Side-chain edits in a minibinder against StuA

The starting design is a 66-residue minibinder modelled against the APSES-type helix-turn-helix domain of StuA, a cell pattern formation-associated protein from Emericella nidulans.

Starting design: QLEYLSRAERENEELFQRLLRYLRENGISIEEFYRDKDAAAGGGSDSDYDPDDDIAYARRLLRRAA

Target: RVTATLWEDEGSLCYQVEAKGVCVARREDNGMINGTKLLNVAGMTRGRRDGILKSEKVRNVVKIGPMHLKGVWIPFDRALEFANKEKITDLLYPLFVQHISNLLYHP

The predicted pose of the binder on its target:
Amino acid sequence: RVTATLWEDEGSLCYQVEAKGVCVARREDNGMINGTKLLNVAGMTRGRRDGILKSEKVRNVVKIGPMHLKGVWIPFDRALEFANKEKITDLLYPLFVQHISNLLYHP
Amino acid sequence: QLEYLSRAERENEELFQRLLRYLRENGISIEEFYRDKDAAAGGGSDSDYDPDDDIAYARRLLRRAA
Repeated sequence: RVTATLWEDEGSLCYQVEAKGVCVARREDNGMINGTKLLNVAGMTRGRRDGILKSEKVRNVVKIGPMHLKGVWIPFDRALEFANKEKITDLLYPLFVQHISNLLYHP
Repeated sequence: QLEYLSRAERENEELFQRLLRYLRENGISIEEFYRDKDAAAGGGSDSDYDPDDDIAYARRLLRRAA
């Protein structure tokens, strides 16, 4: 189930998928995914997430705004690589679909 | 609204809103909150930002204020 919200501070839509009680978002404008939340789905500890995310060459740290959008955002391809390695891609798969807007849930 | 969030995430958002209310009522800026959080963590760390740190510190602060 894919939902969308407007991220007013960034001027972008965010698409969200929930897995294992964690909401993981993908911003529409550049395809970046909240890596902190993705690694939380993988069950990683705070220290392991820190070691992985601080070594990312391309990343954007978000400290302002809704709690579920805070974290270290990483490129789409990197997020997909991590999801594959941690075997959580199926839990999050709608997040990696090219035309994710076609999957939006409208209650 | 936050209906798309899990219960745990809604609880974290509510906790953070309680914190923001506490800061406002006590004349503490958000910049001061983060400065105090970093000082309590020992400062100067090369660790990356993680929102779990915000939640943990907020919980400690609000517990002490109760």

The binder sits on two main areas. Its opening loop and first helix lie across target T3, G21 to C23, M67 and H68. Its acidic stretch from D46 to D54 forms salt bridges with target R46, R49, K54, R59 and K70, while binder Y49 and P51 rest against target K70 and G71. All structures and binding effects here are computed estimates that await experimental testing.

Each trial alters the parent sequence, meaning the best design so far.

1. How would you describe the impact of D50S on binding?

Result: Negative, most likely, so the parent sequence stays. In the acidic loop, binder D50 lies against target R46 and forms a salt bridge with target R49. Serine cannot be placed with confidence, so its contacts are unknown, but losing a negative charge beside these arginines is a plausible cost.

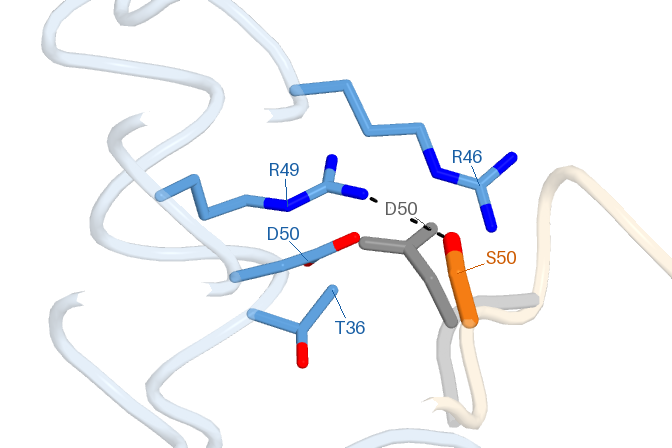
Binder edit D50S near target T36, R46, R49 and D50, with the old side chain gray, the new one orange and target residues blue. Each close-up shows one of several predicted models, with close polar atoms joined by dashes; the text follows the consensus of the predictions, so the two can differ.

2. Does binding rise after Y4F?

Result: Yes, it is predicted to rise, and F4 is kept. Tyrosine in the opening loop touches only target T3, whereas phenylalanine also reaches T5, Q16, C23 and H68. This patch may prefer a ring with no polar group to bury. Elsewhere, binder F16 meets target K70, and binder Y34 gains hydrogen bonds to target K70 and the K63 backbone.

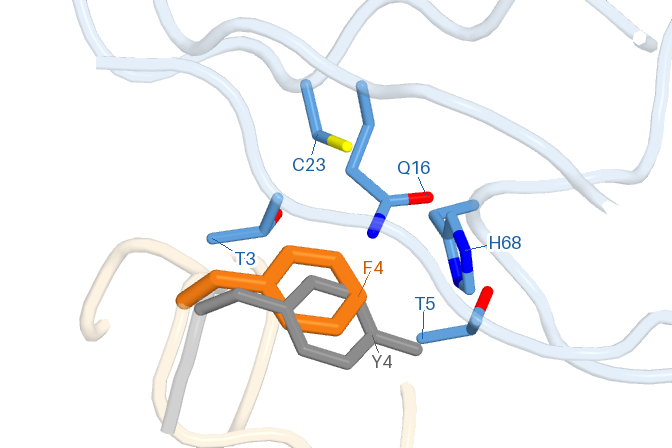
Y4F beside target T3, T5, Q16, C23 and H68.

3. Should F16W be avoided?

Result: No, it boosts predicted binding and is carried forward. Both residues, in the first helix, rest on target M67 and K70. Since the partners are unchanged, the larger tryptophan ring may simply cover the methionine and the lysine's hydrocarbon stem more fully.

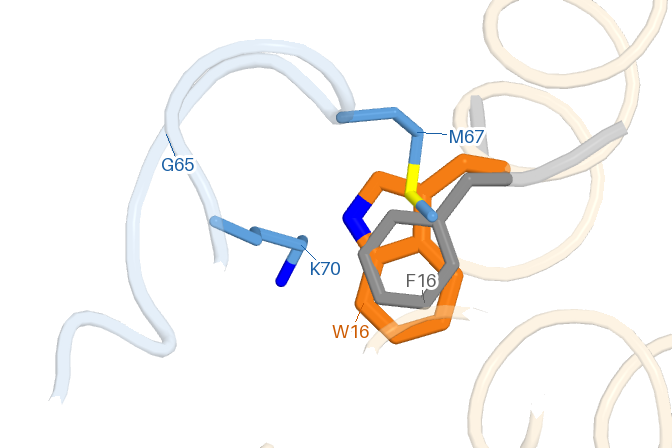
F16W beside target G65, M67 and K70.

4. If we introduce N12D, should we expect the binder to improve?

Result: Yes, improvement is expected, and D12 joins the parent sequence. This first-helix position only grazes target M67 before and after, so contacts do not explain the gain. Added negative charge might complement the target's basic surface from a distance.

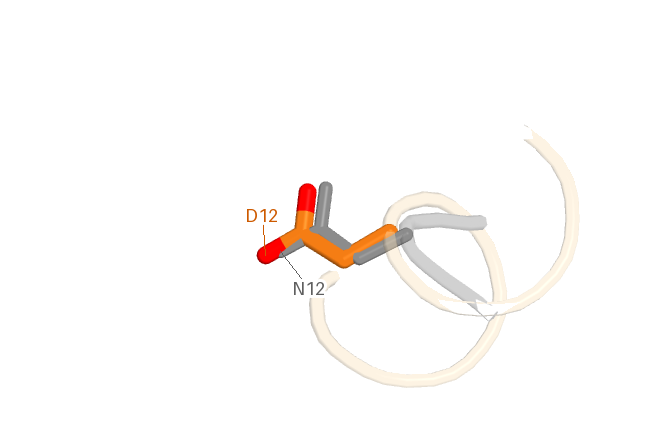
N12D, with no target residue near enough to draw.

5. Does the D12V variant lose or gain affinity relative to the parent sequence?

Result: It loses predicted affinity, and D12 stays. Valine settles against target M67, which aspartate hardly reaches, but binder D48 loses its contacts with target D50, K54 and R59. The extra packing apparently fails to repay the lost charge or the changes in the acidic loop.

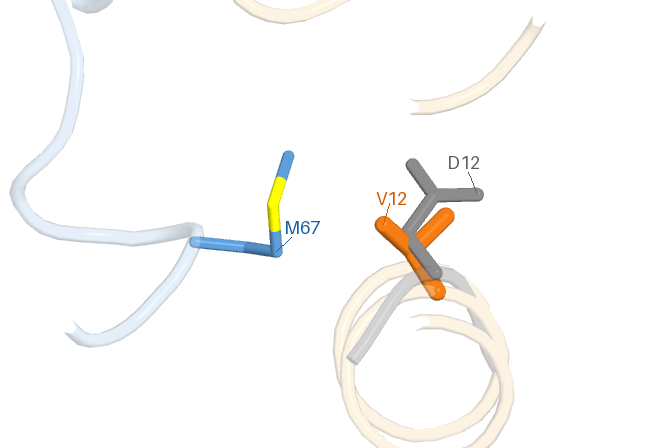
D12V beside target M67.

6. Were the binder to carry D12Y, how would it fare against the target?

Result: Likely worse than the parent sequence, which is retained. Despite its size, tyrosine only brushes target M67, as aspartate does. Binder D46 and S47 gain backbone hydrogen bonds to target R59, while binder D48 loses the same contacts as in trial 5. Aspartate now outperforms three uncharged residues here, suggesting that charge matters more than bulk.

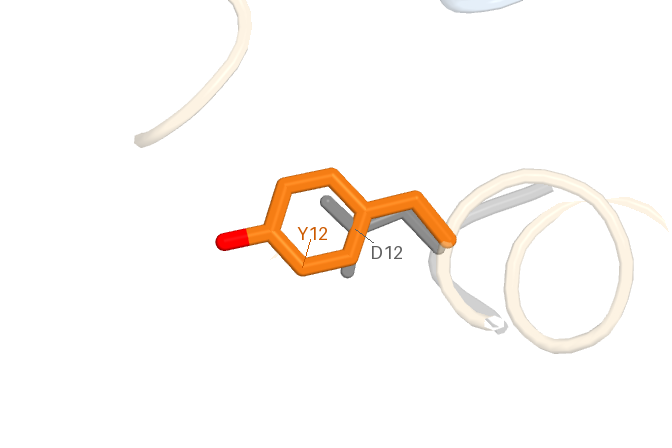
D12Y, with no target residue near enough to draw.

7. What is the likely impact of P51A on binding?

Result: Negative, by prediction, so P51 remains. At the start of the third helix, proline fits against target T36, K70 and G71, while alanine keeps only K70. Binder D48 again loses contacts. The proline ring probably supplies both a matching shape and a rigid backbone.

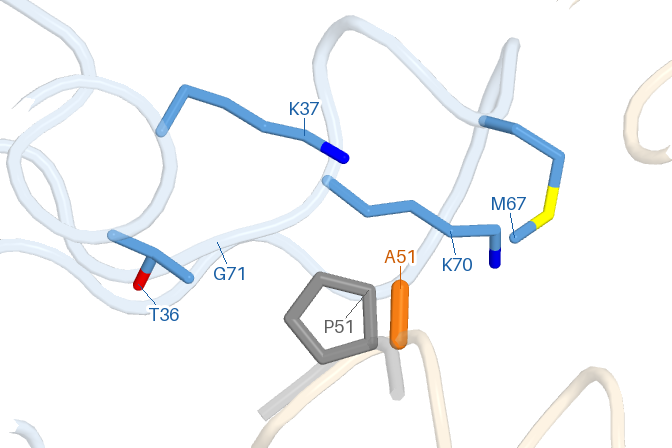
P51A among target T36, K37, M67, K70 and G71.

8. Does binding rise after E9V?

Result: No, computed binding falls sharply, and the edit is dropped. In the first helix, E9 lies along target V22 and C23 and hydrogen-bonds to the C23 backbone. Valine retains only packing with C23. Binder F4 also leaves target T3, T5 and Q16 and meets Y105 and P107, suggesting that the branched valine unseats the opening loop.

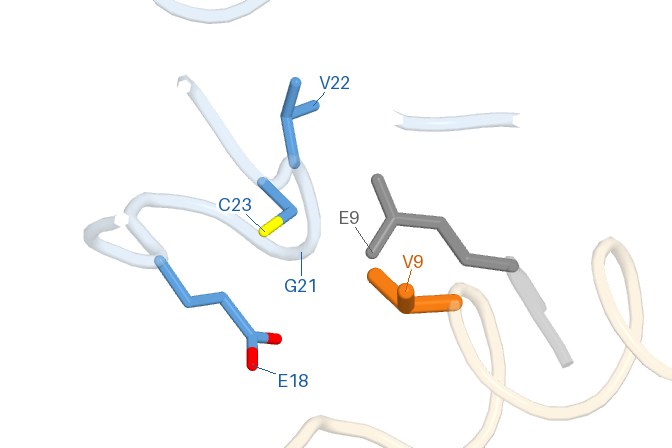
E9V beside target E18, G21, V22 and C23.

9. Should F4H be avoided?

Result: Yes, modelled binding drops, so F4 stays. Histidine touches target T3 but gives up T5, Q16, C23 and H68. Its smaller, more polar ring seems a poorer match for the patch that phenylalanine spans.

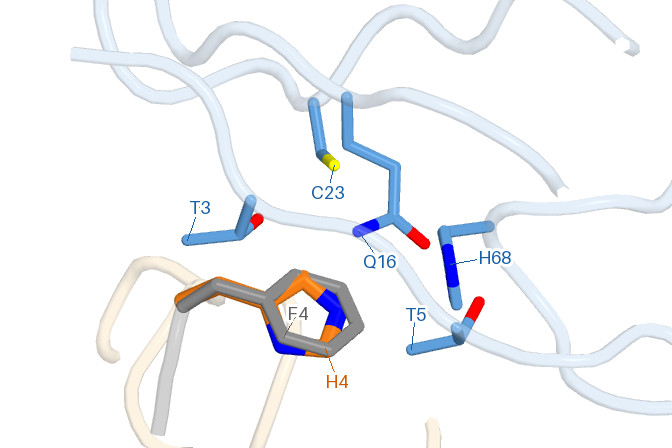
F4H beside target T3, T5, Q16, C23 and H68.

10. If we introduce F4Y and W16F together, should we expect improvement?

Result: No, expect a large decline; neither reversion is kept. Here Y4 retains all of phenylalanine's partners and adds a hydrogen bond to target H68, while F16 still meets target M67 and K70. Binder D48 loses contacts, but those at the edited sites do not explain the drop. Burying a hydroxyl and shrinking a ring may both cost something, consistent with trials 2 and 3, though their shares cannot be separated.

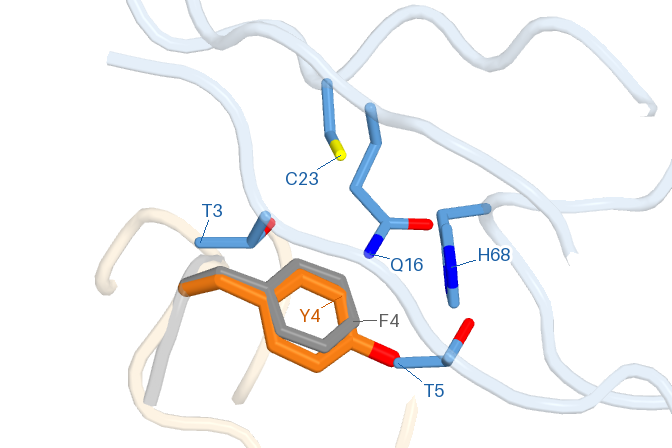
F4Y beside target T3, T5, Q16, C23 and H68.

11. Does a variant with E9G and D48E lose or gain affinity?

Result: Neither gain nor loss is predicted, and the parent sequence stands. Glycine gives up E9's hold on target V22 and C23. In the acidic loop, E48 preserves D48's contacts with target R46, D50, K54 and R59, and also reaches V72. The edits may offset each other, or E9's contacts may matter less than trial 8 suggests; neither edit is tested alone.

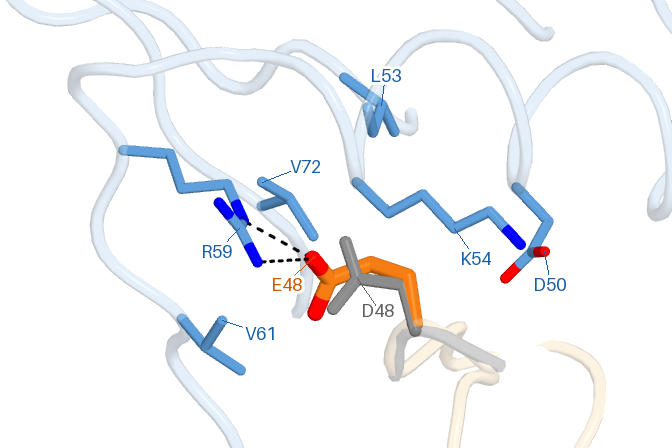
D48E among target D50, L53, K54, R59, V61 and V72.

12. Were the binder to carry S47E, how would it fare?

Result: Likely on par with the parent sequence, which stays. In the acidic loop, serine only skims target R46 and D50, whereas glutamate leans on target K54. Binder D46 gains a salt bridge to target K63 as binder D48 loses one to target R59, so the changes may cancel.

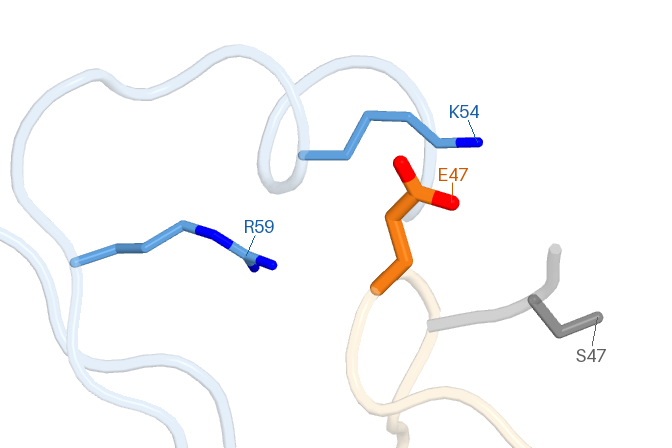
S47E near target K54 and R59, with the old binder laid onto the new pose.

13. How would you describe the impact of S47Y on binding?

Result: Negligible, most likely, and the edit is not kept. Tyrosine turns serine's marginal contact with target R46 into packing, but binder D48 loses its backbone hydrogen bond to target D50. Extra bulk here appears to bring no net benefit.

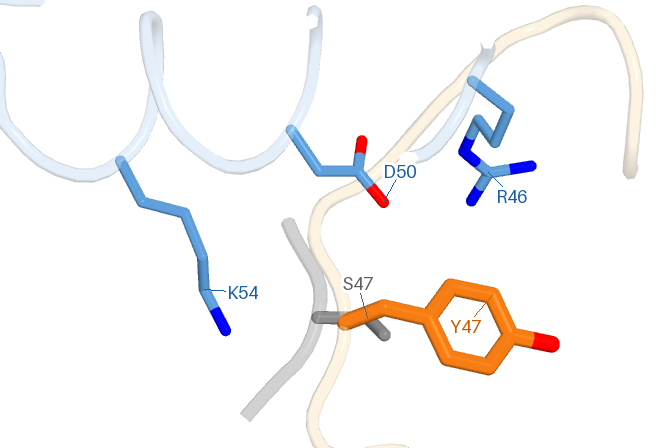
S47Y beside target R46, D50 and K54.

14. Does binding rise after S45G and S47E together?

Result: Yes, it is predicted to rise slightly, and both are kept. Loop position 45 has no lasting target contact as either residue. E47 rests on target K54, with the same exchange of salt bridges as in trial 12. Because S47E alone is neutral, glycine may help this loop settle through added flexibility, although S45G is not tested by itself.

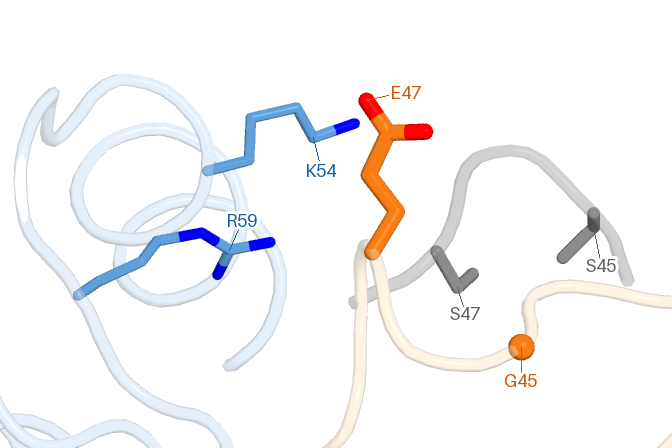
S47E and S45G with target K54 and R59, the old binder laid onto the new pose.

15. Should P51V be avoided?

Result: Yes, predicted binding drops, and proline stays. In the current parent sequence, P51 contacts target K70 and G71. Valine keeps K70 but trades G71 for M67, and a new salt bridge from binder E9 to target K37 does not rescue it. As with alanine, losing proline's shape and rigidity is a plausible cause.

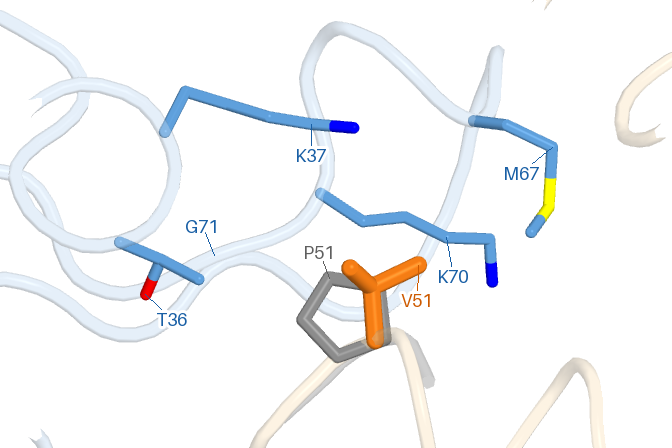
P51V among target T36, K37, M67, K70 and G71.

The best design comes from trial 14 and carries Y4F, N12D, F16W, S45G and S47E. It is predicted to bind far better than the starting design, with a confidently modelled interface.

Final design: QLEFLSRAEREDEELWQRLLRYLRENGISIEEFYRDKDAAAGGGGDEDYDPDDDIAYARRLLRRAA

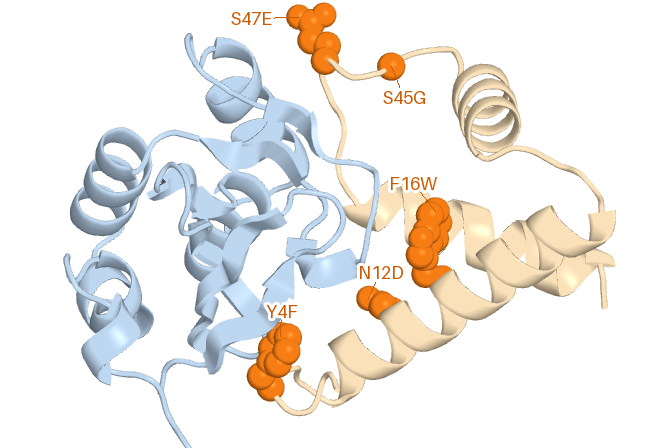
The final complex, with the target pale blue, the binder pale orange and side chains that differ from the start as orange spheres.

Against this target, the predictions favor aromatic anchors combined with an acidic stretch. Phenylalanine at binder position 4 spans the patch around target C23 and H68, and tryptophan at 16 covers target M67 and K70. Binder Y49, never varied, and P51 sit against target K70 and G71, while binder E9 hydrogen-bonds to the target C23 backbone. Aspartates at binder positions 46, 48, 50 and 52 to 54 pair with target R46, R49, K54, K63 and K70. Aspartate is also favored at binder position 12 despite minimal contact, and glycine at 45 with glutamate at 47 adds a little.

In the binder, the predictions disfavor more polar rings at 4, valine at 9, the uncharged residues tried at 12, serine at 50, and alanine or valine in place of P51. They also show that an added contact is no guarantee of improvement, so each edit is best judged across the whole interface.